User: This site on a Nudix hydrolase mixes exposed strand backbone, lysines and arginines with nonpolar patches, so a binder has to satisfy polar groups while covering greasy ones. Which side chains suit it?

The target sequence is MAAMMYDKQWPRQAVTYGRGRSPYVKKKTHCMNARYTRPIMSYGVLLYTFRKGEPVFLLCQRRHTIEFVDLILSKIPKERLLGACARLTDQERQRLCEWSFDALWDDFLPQKNCRLYFDDKEEMRARFERNKKEMVFAISETTSVIFEPQWGFPKGKKNTKESSIACAIREFVEETGMEVERNRIQIVDDTNPFIERFIGSNGKIYGSQYFLAYSEEELKIHKKDFDGVSTISEEIADLKWATYEEAKKVLSPERVEILQNAILCIRTSGGA

The starting minibinder, 74 residues long, is GTEPKVELELNLVKLTVQIVVYRDDPDDPNFFTILEIIDLEFASPKAALDEYKELISKKSNDELMSKVLEIAND

In silico complex, binder last:
């Protein structure tokens, strides 16, 4: 898997002029067997439909920032604390300072069956309590640069026996409640995912692949059923349909580029 | 395995298809080695998309690698 920070790690490029009939200009980079860290990969679905002829995209908002979860799990090294704390919401900063570990743990644990968080709670408590004073100080030394948790697209990590597209679909359904067959959602091209890459607050390299999907209808968003039971994942705070201009206001630059690529793909596949 | 593999990335905003030739680290699955990167730059989104579709249409790693070697030598 080479879906990572290519531009930041690549050696010097050599430009080789293409042949006269080639549809492209070729640039080659010789990599002297450089060794790279494999990114931590997630897979998701970018769902779109048309609203009065304009594409609209399904966005989801995390319930908690990535940094909030990583701080509770003691995954932020000391040298990155100030940066991570600046990316917490004001509410999260208050909770980390004022709530017990048990309250924090119960608040962020998204699924009772999530194996990623099923490790020794008491070990996690011990790590959190050891680091708490330093974290609280780092919070006091920063101001938040965000007002709400990140918007993005439904995604998650794959199981070892799972294909990328199967993972993307499973995570989409789990997080949105929108069953693919029931809602007639179509994967546009399972061979052309859109890719983002970034370095997380913990210093690790992450990548995501998003598969474009289409529905004929702007599916109604139901956060709860008739009985008041949540129809969306506990990890998700909100879902919304957004035009490109609306999405630009809440998405990171990398995710805005994903939408730009999706729009170009939709328009180019139309032919004419 | 340790045999060379190819990863492809289409970027319609940049009008590129990037070809990455790499191999997995035989001893540590968290690492890989990049052997070569070939960036193909196009004049239009359709040209980029058409070439990407041609490359992904290859049915095996051997077929894709053969095409990549052809591109590399052009």
């Amino acid at each position: 898997m080479a879906a990572m920070m290519y531009d930041k790690q690549w050696p010097r490029q050599a430009v080789t002029y293409g042949r006269g009939r080639s549809p492209y200009v070729k640039k080659k980079t010789h990599c002297m067997n450089a060794r790279y860290t494999r990114p931590i990969m997630s897979y998701g679905v970018l769902l779109y439909t048309f609203r009065k002829g304009e594409p609209v995209f399904l966005l989801c908002q995390r319930r908690h920032t990535i940094e909030f979860v990583d701080l509770i799990l003691s995954k932020i090294p000391k040298e990155r604390l100030l940066g991570a704390c600046a990316r917490l919401t004001d509410q999260e900063r208050q909770r980390l300072c004022e709530w017990s570990f048990d309250a924090l743990w119960d608040d962020f644990l998204p699924q009772k069956n999530c194996r990623l968080y099923f490790d020794d709670k008491e070990e996690m408590r011990a790590r959190f309590e050891r680091n708490k004073k330093e974290m609280v100080f780092a919070i006091s030394e920063t101001t938040s640069v965000i007002f709400e948790p990140q918007w993005g697209f439904p995604k998650g990590k794959k199981n070892t026996k799972e294909s990328s597209i199967a993972c993307a679909i499973r995570e989409f359904v789990e997080e949105t409640g929108m069953e693919v067959e029931r809602n007639r959602i179509q994967i546009v091209d399972d061979t052309n995912p859109f890719i983002e890459r970034f370095i997380g607050s913990n210093g690790k390299i992450y990548g995501s692949q998003y598969f474009l999907a289409y529905s004929e209808e702007e599916l109604k968003i139901h956060k709860k059923d008739f009985d008041g039971v949540s129809t969306i994942s506990e990890e998700i705070a909100d879902l919304k349909w957004a035009t490109y201009e609306e999405a630009k206001k809440v998405l990171s630059p990398e995710r805005v580029e994903i939408l730009q690529n999706a729009i170009l793909c939709i328009r180019t596949s139309g032919g004419a | 395995g340790t045999e060379p593999k190819v990863e492809l990335e289409l970027n319609l905003v940049k009008l590129t298809v990037q070809i990455v030739v790499y191999r997995d680290d035989p001893d540590d699955p968290n690492f890989f080695t990049i052997l070569e990167i070939i960036d193909l730059e196009f004049a239009s989104p359709k040209a980029a998309l058409d070439e990407y579709k041609e490359l992904i249409s290859k049915k095996s790693n051997d077929e894709l690698m053969s095409k990549v070697l052809e591109i590399a030598n052009d």

Expert: Every structure and outcome here comes from prediction, and none from measurement. The binder's third strand pairs with the target's backbone, while the loop after its first strand meets a target helix. Each round makes one substitution in the reference, the best design so far, and is judged against it.

User: True or false: asparagine in place of the binder's Glu41 strengthens binding.

Expert: False; predicted binding is essentially unchanged, so Glu41 stays. This third-strand glutamate lies against target Lys27 and forms a salt bridge with it. Asparagine gives that up, but keeps the backbone pairing with target Val25 and adds a hydrogen bond to that residue's backbone, which may compensate.

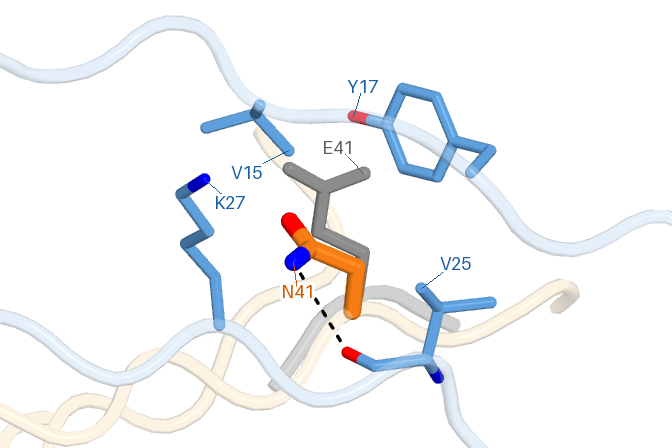
Asparagine (orange) in place of binder Glu41 (gray), with target residues including Val25 and Lys27 in blue. These views use one predicted model apiece and draw its polar contacts as dashes; only those that persist from model to model count as bonds in the text.

User: Should isoleucine in place of Val13 be considered a gain-of-binding substitution?

Expert: No, it is predicted to lose binding. From the binder's loop, valine touches Gln260, Asn261 and Leu264 on the target helix, and its backbone hydrogen-bonds to Asn261. Isoleucine reaches target Glu257 but loses Leu264 and that bond, suggesting that the extra carbon unseats the loop.

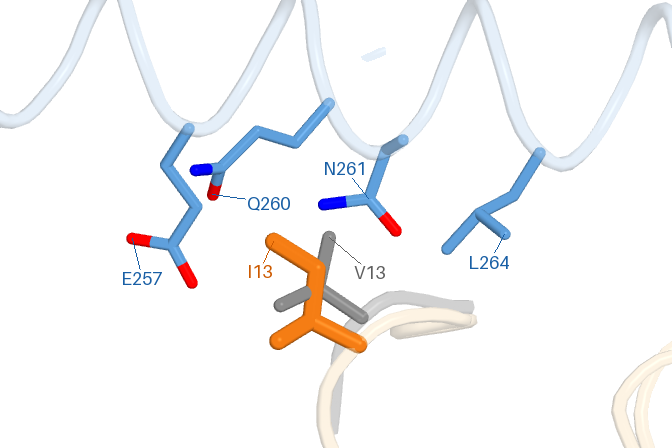
Isoleucine in place of binder Val13, with target Glu257, Gln260, Asn261 and Leu264.

User: Could alanine in place of Asn30 give the binder a tighter hold?

Expert: No, the modelled hold stays similar, and the reference stands. This loop residue bonds to target Arg38 backbone to backbone, which alanine can also do.

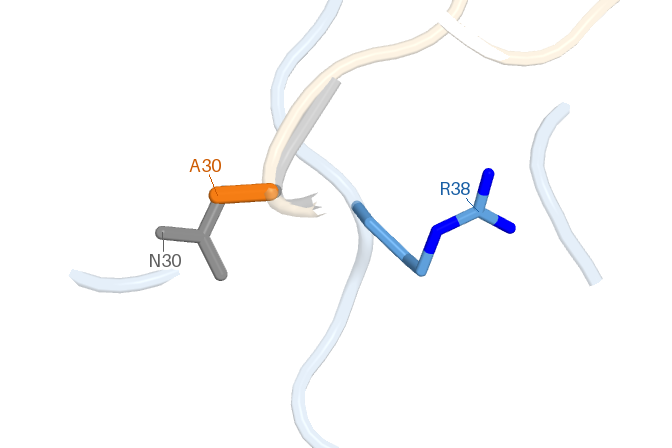
Alanine in place of binder Asn30, with target Arg38.

User: With alanine in place of Phe31, is the binder a weaker or stronger partner?

Expert: Apparently neither, by prediction, so Phe31 remains. Its ring, on the third strand, rests on target Arg35 and Thr37, whereas alanine only grazes that stretch. Binder Asp28 gains a salt bridge to Arg35, so either the ring adds little or the bridge offsets its loss.

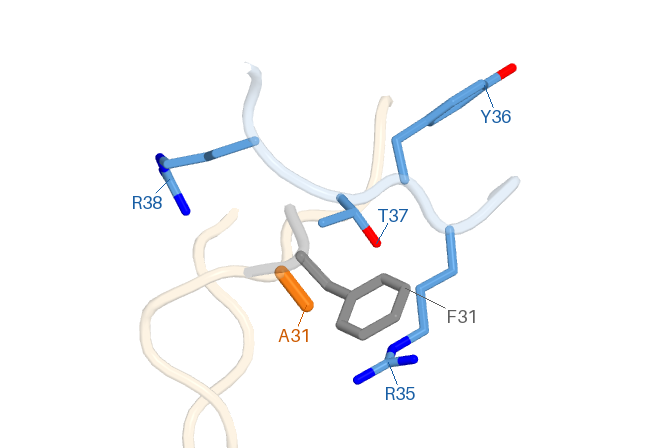
Alanine in place of binder Phe31, with target Arg35, Tyr36, Thr37 and Arg38.

User: True or false: glutamate in place of Leu12 strengthens binding.

Expert: False; computed binding gets far weaker. This loop leucine sits against target Leu264 and Cys265, with its backbone bonded to target Asn261. The variant cannot be placed reliably, so its contacts are unknown. A likely cause is the cost of stripping water from a charged group to set it on a nonpolar patch.

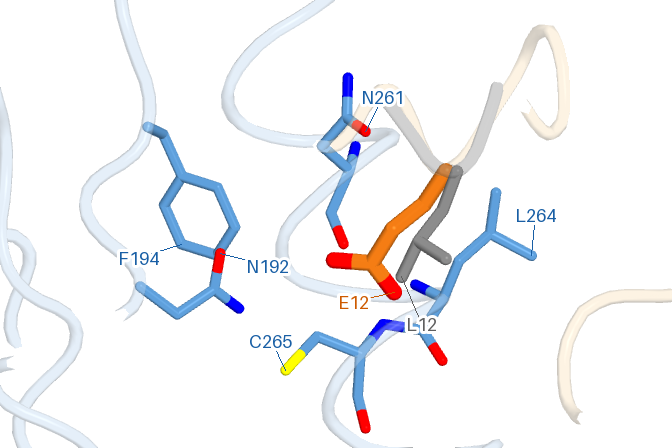
Glutamate in place of binder Leu12, overlaid on the reference's pose, with target Asn192, Phe194, Asn261, Leu264 and Cys265.

User: Does valine in place of Ile56 count as a gain-of-binding substitution?

Expert: Yes, it gains predicted binding, and this variant becomes the reference. Both side chains, on the binder's first helix, touch target Thr191. Valine is a carbon smaller, but the contacts do not explain its advantage.

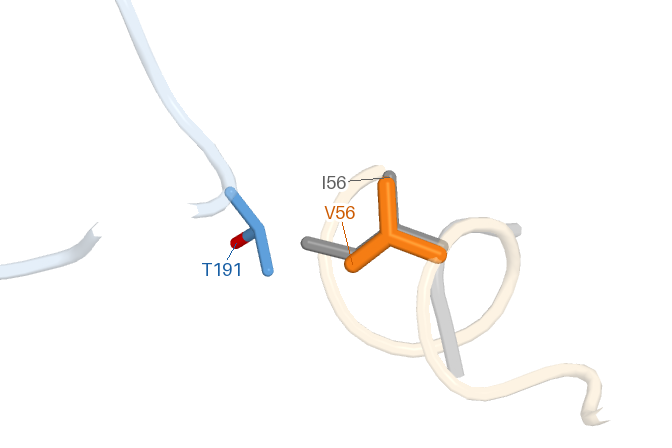
Valine in place of binder Ile56, with target Thr191.

User: Could threonine in place of Leu40 tighten the hold on the target?

Expert: No, a looser hold is expected. Leucine on the third strand spans target Tyr24 and Lys26, while the shorter, more polar threonine reaches only Tyr24. Hydrogen bonds appear elsewhere, but binder Pro45 and Leu49 lose touch with target Thr268. The reduced nonpolar contact probably outweighs the new bonds.

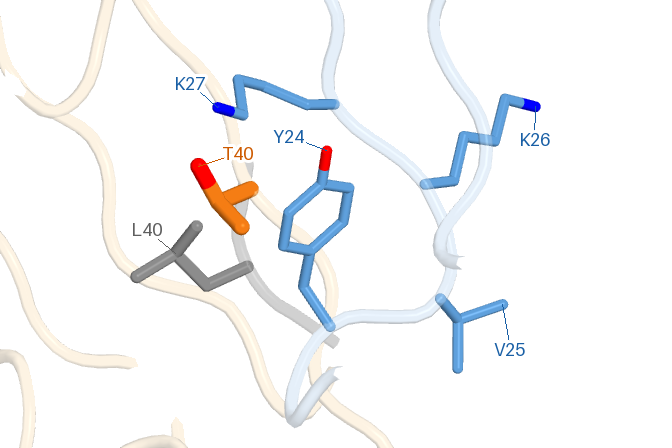
Threonine in place of binder Leu40, with target Tyr24, Val25, Lys26 and Lys27.

User: Does glutamine in place of Pro29 make a weaker or stronger partner?

Expert: Neither, the prediction suggests, and this round leaves the reference alone. Either loop residue bonds to target Arg38 through its backbone. Binder Glu41 gains contact with target Lys27, to no evident benefit.

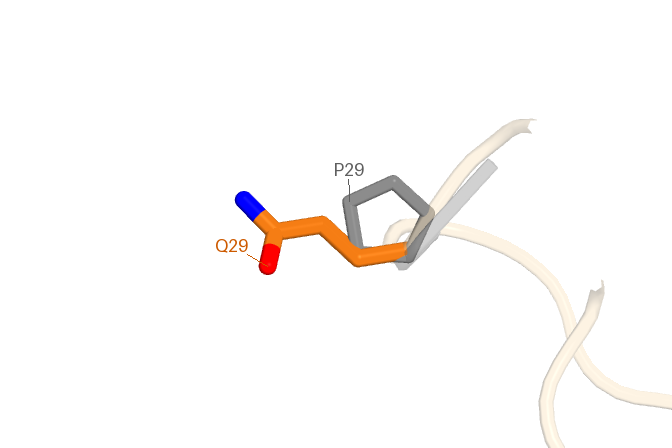
Glutamine in place of binder Pro29, with no target residue near enough to be drawn.

User: True or false: proline in place of Phe32 strengthens binding.

Expert: False; modelled binding is much weaker. On the third strand, phenylalanine nestles against target Tyr36, Thr37 and Arg38 and pairs its backbone with Tyr36. The proline variant has no dependable bound arrangement. Proline lacks both the aromatic ring and a backbone NH, and it fits strands poorly, so packing and pairing may fail together.

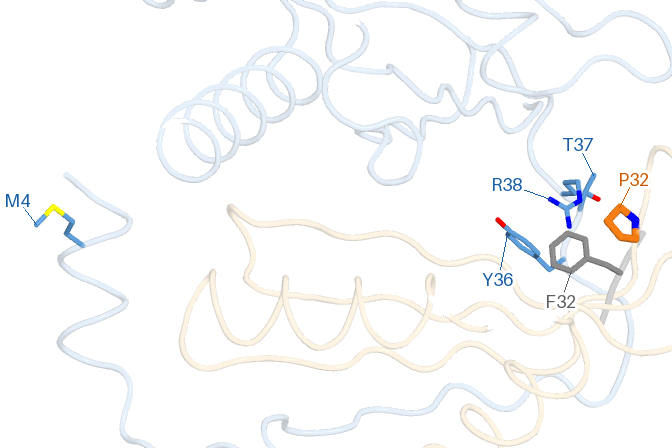
Proline in place of binder Phe32, with target Met4, Tyr36, Thr37 and Arg38.

User: Should tryptophan in place of Phe31 be classed as a gain of binding?

Expert: No, it loses binding in the prediction. Tryptophan keeps the contacts with target Arg35 and Thr37 and adds Tyr36, so lost contact is not the explanation. Since alanine is tolerated here, the larger ring may be awkward to accommodate.

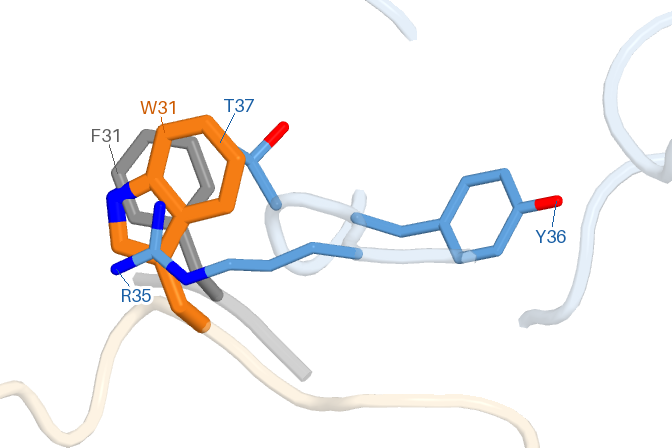
Tryptophan in place of binder Phe31, with target Arg35, Tyr36 and Thr37.

User: Might aspartate in place of Asn30 give a tighter hold?

Expert: No, the computed hold is much the same, so Asn30 stays. The backbone bond to target Arg38 persists, and the new negative charge forms no salt bridge with it. As with alanine, the side chain seems to matter little.

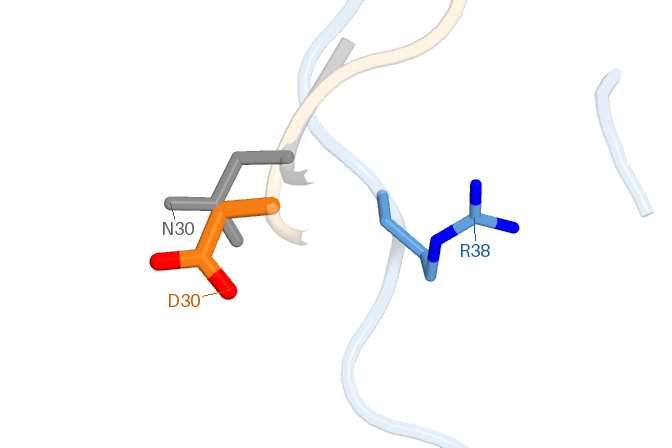
Aspartate in place of binder Asn30, with target Arg38.

User: Is the variant with methionine in place of Glu36 a weaker or stronger partner?

Expert: Stronger, it appears from the prediction, and it becomes the reference, retaining Val56. Glutamate on the third strand forms a salt bridge with target Lys28, whereas methionine lies against target Thr29 and Cys31. Binder Glu7 and Tyr22 also gain contacts with target Met1, and binder Val20 with target Ala2. A flexible nonpolar chain may earn more here than a salt bridge competing with water, though the wider adjustments could contribute.

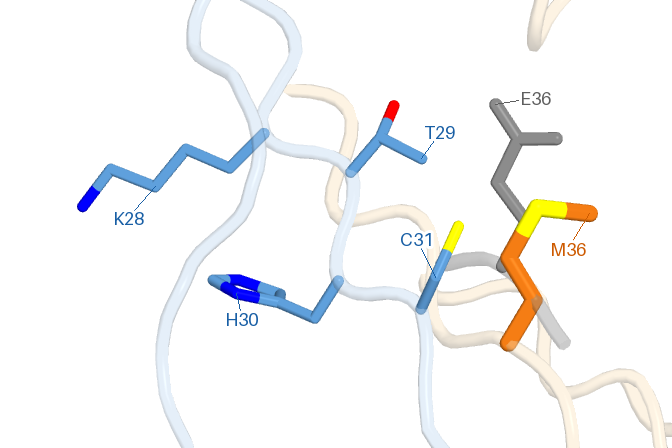
Methionine in place of binder Glu36, with target Lys28, Thr29, His30 and Cys31.

User: True or false: lysine in place of Phe31 strengthens binding.

Expert: False; expected binding hardly changes, and the reference stands. Lysine covers target Arg35 and Thr37 as the ring does, and adds a hydrogen bond to Thr37. This position apparently needs no aromatic ring.

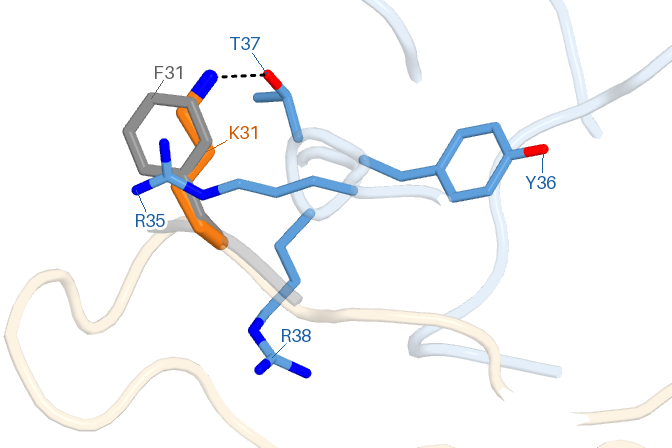
Lysine in place of binder Phe31, with target Arg35, Tyr36, Thr37 and Arg38.

User: Should glutamate in place of Ile38 be considered a gain-of-binding substitution?

Expert: No, it loses predicted binding. In the current reference, this third-strand isoleucine leans on target Lys27. Glutamate instead forms a salt bridge with target Lys26 and a hydrogen bond with target Thr29. Other contacts appear nearby, but binder Glu7 loses target Met1, and binder Val20 loses target Ala2. Those losses, or the cost of partly burying a charge, may outweigh the gains.

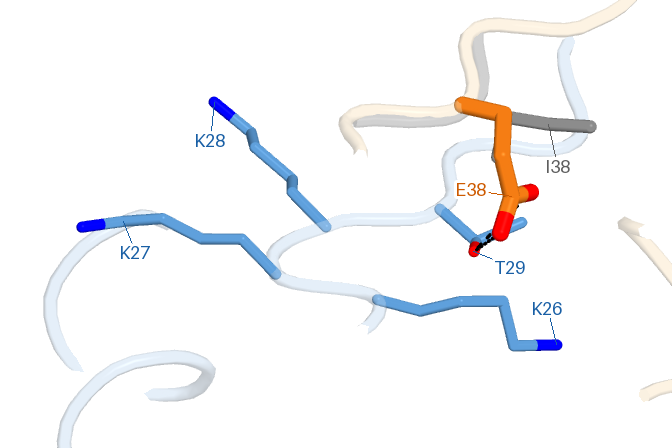
Glutamate in place of binder Ile38, with target Lys26, Lys27, Lys28 and Thr29.

User: Which design is best overall?

Expert: The one with valine in place of Ile56 and methionine in place of Glu36. It is predicted to bind far better than the start, and its interface is modelled with confidence.

Its sequence is GTEPKVELELNLVKLTVQIVVYRDDPDDPNFFTILMIIDLEFASPKAALDEYKELVSKKSNDELMSKVLEIAND

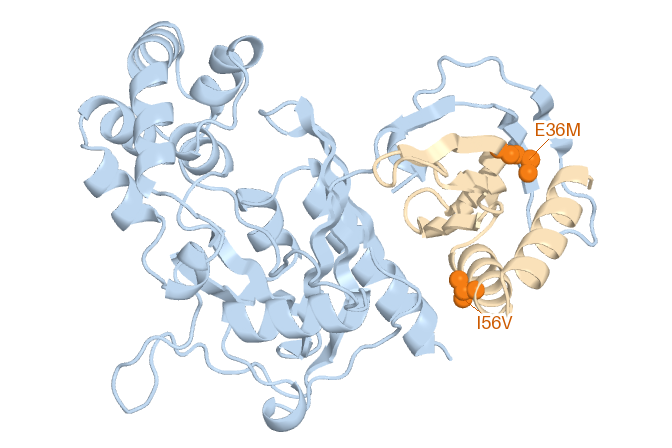
The whole final complex, with the target pale blue, the binder pale orange, and the side chains of binder Met36 and Val56 as orange spheres.

User: What does this target want from a binder?

Expert: The predictions favor a binder strand that pairs with the target's backbone at points from Val25 to Tyr36 and carries nonpolar side chains: methionine at binder position 36, isoleucine at 38 and leucine at 40. Binder Phe32 also looks important, although proline alone cannot separate the ring's role from the backbone's. Against the target helix, they favor leucine at binder position 12 and compact valine at 13, and beside target Thr191, valine over isoleucine at 56.

Binder positions 29, 30 and 41 keep their backbone bonds and tolerate the substitutions tried, while 31 accepts alanine or lysine. The predictions argue against proline at 32, glutamate at 12, 36 or 38, threonine at 40, and extra bulk at 13 or 31. Although this site is rich in lysine and arginine, offering them a negative charge is no sure route to better predicted binding.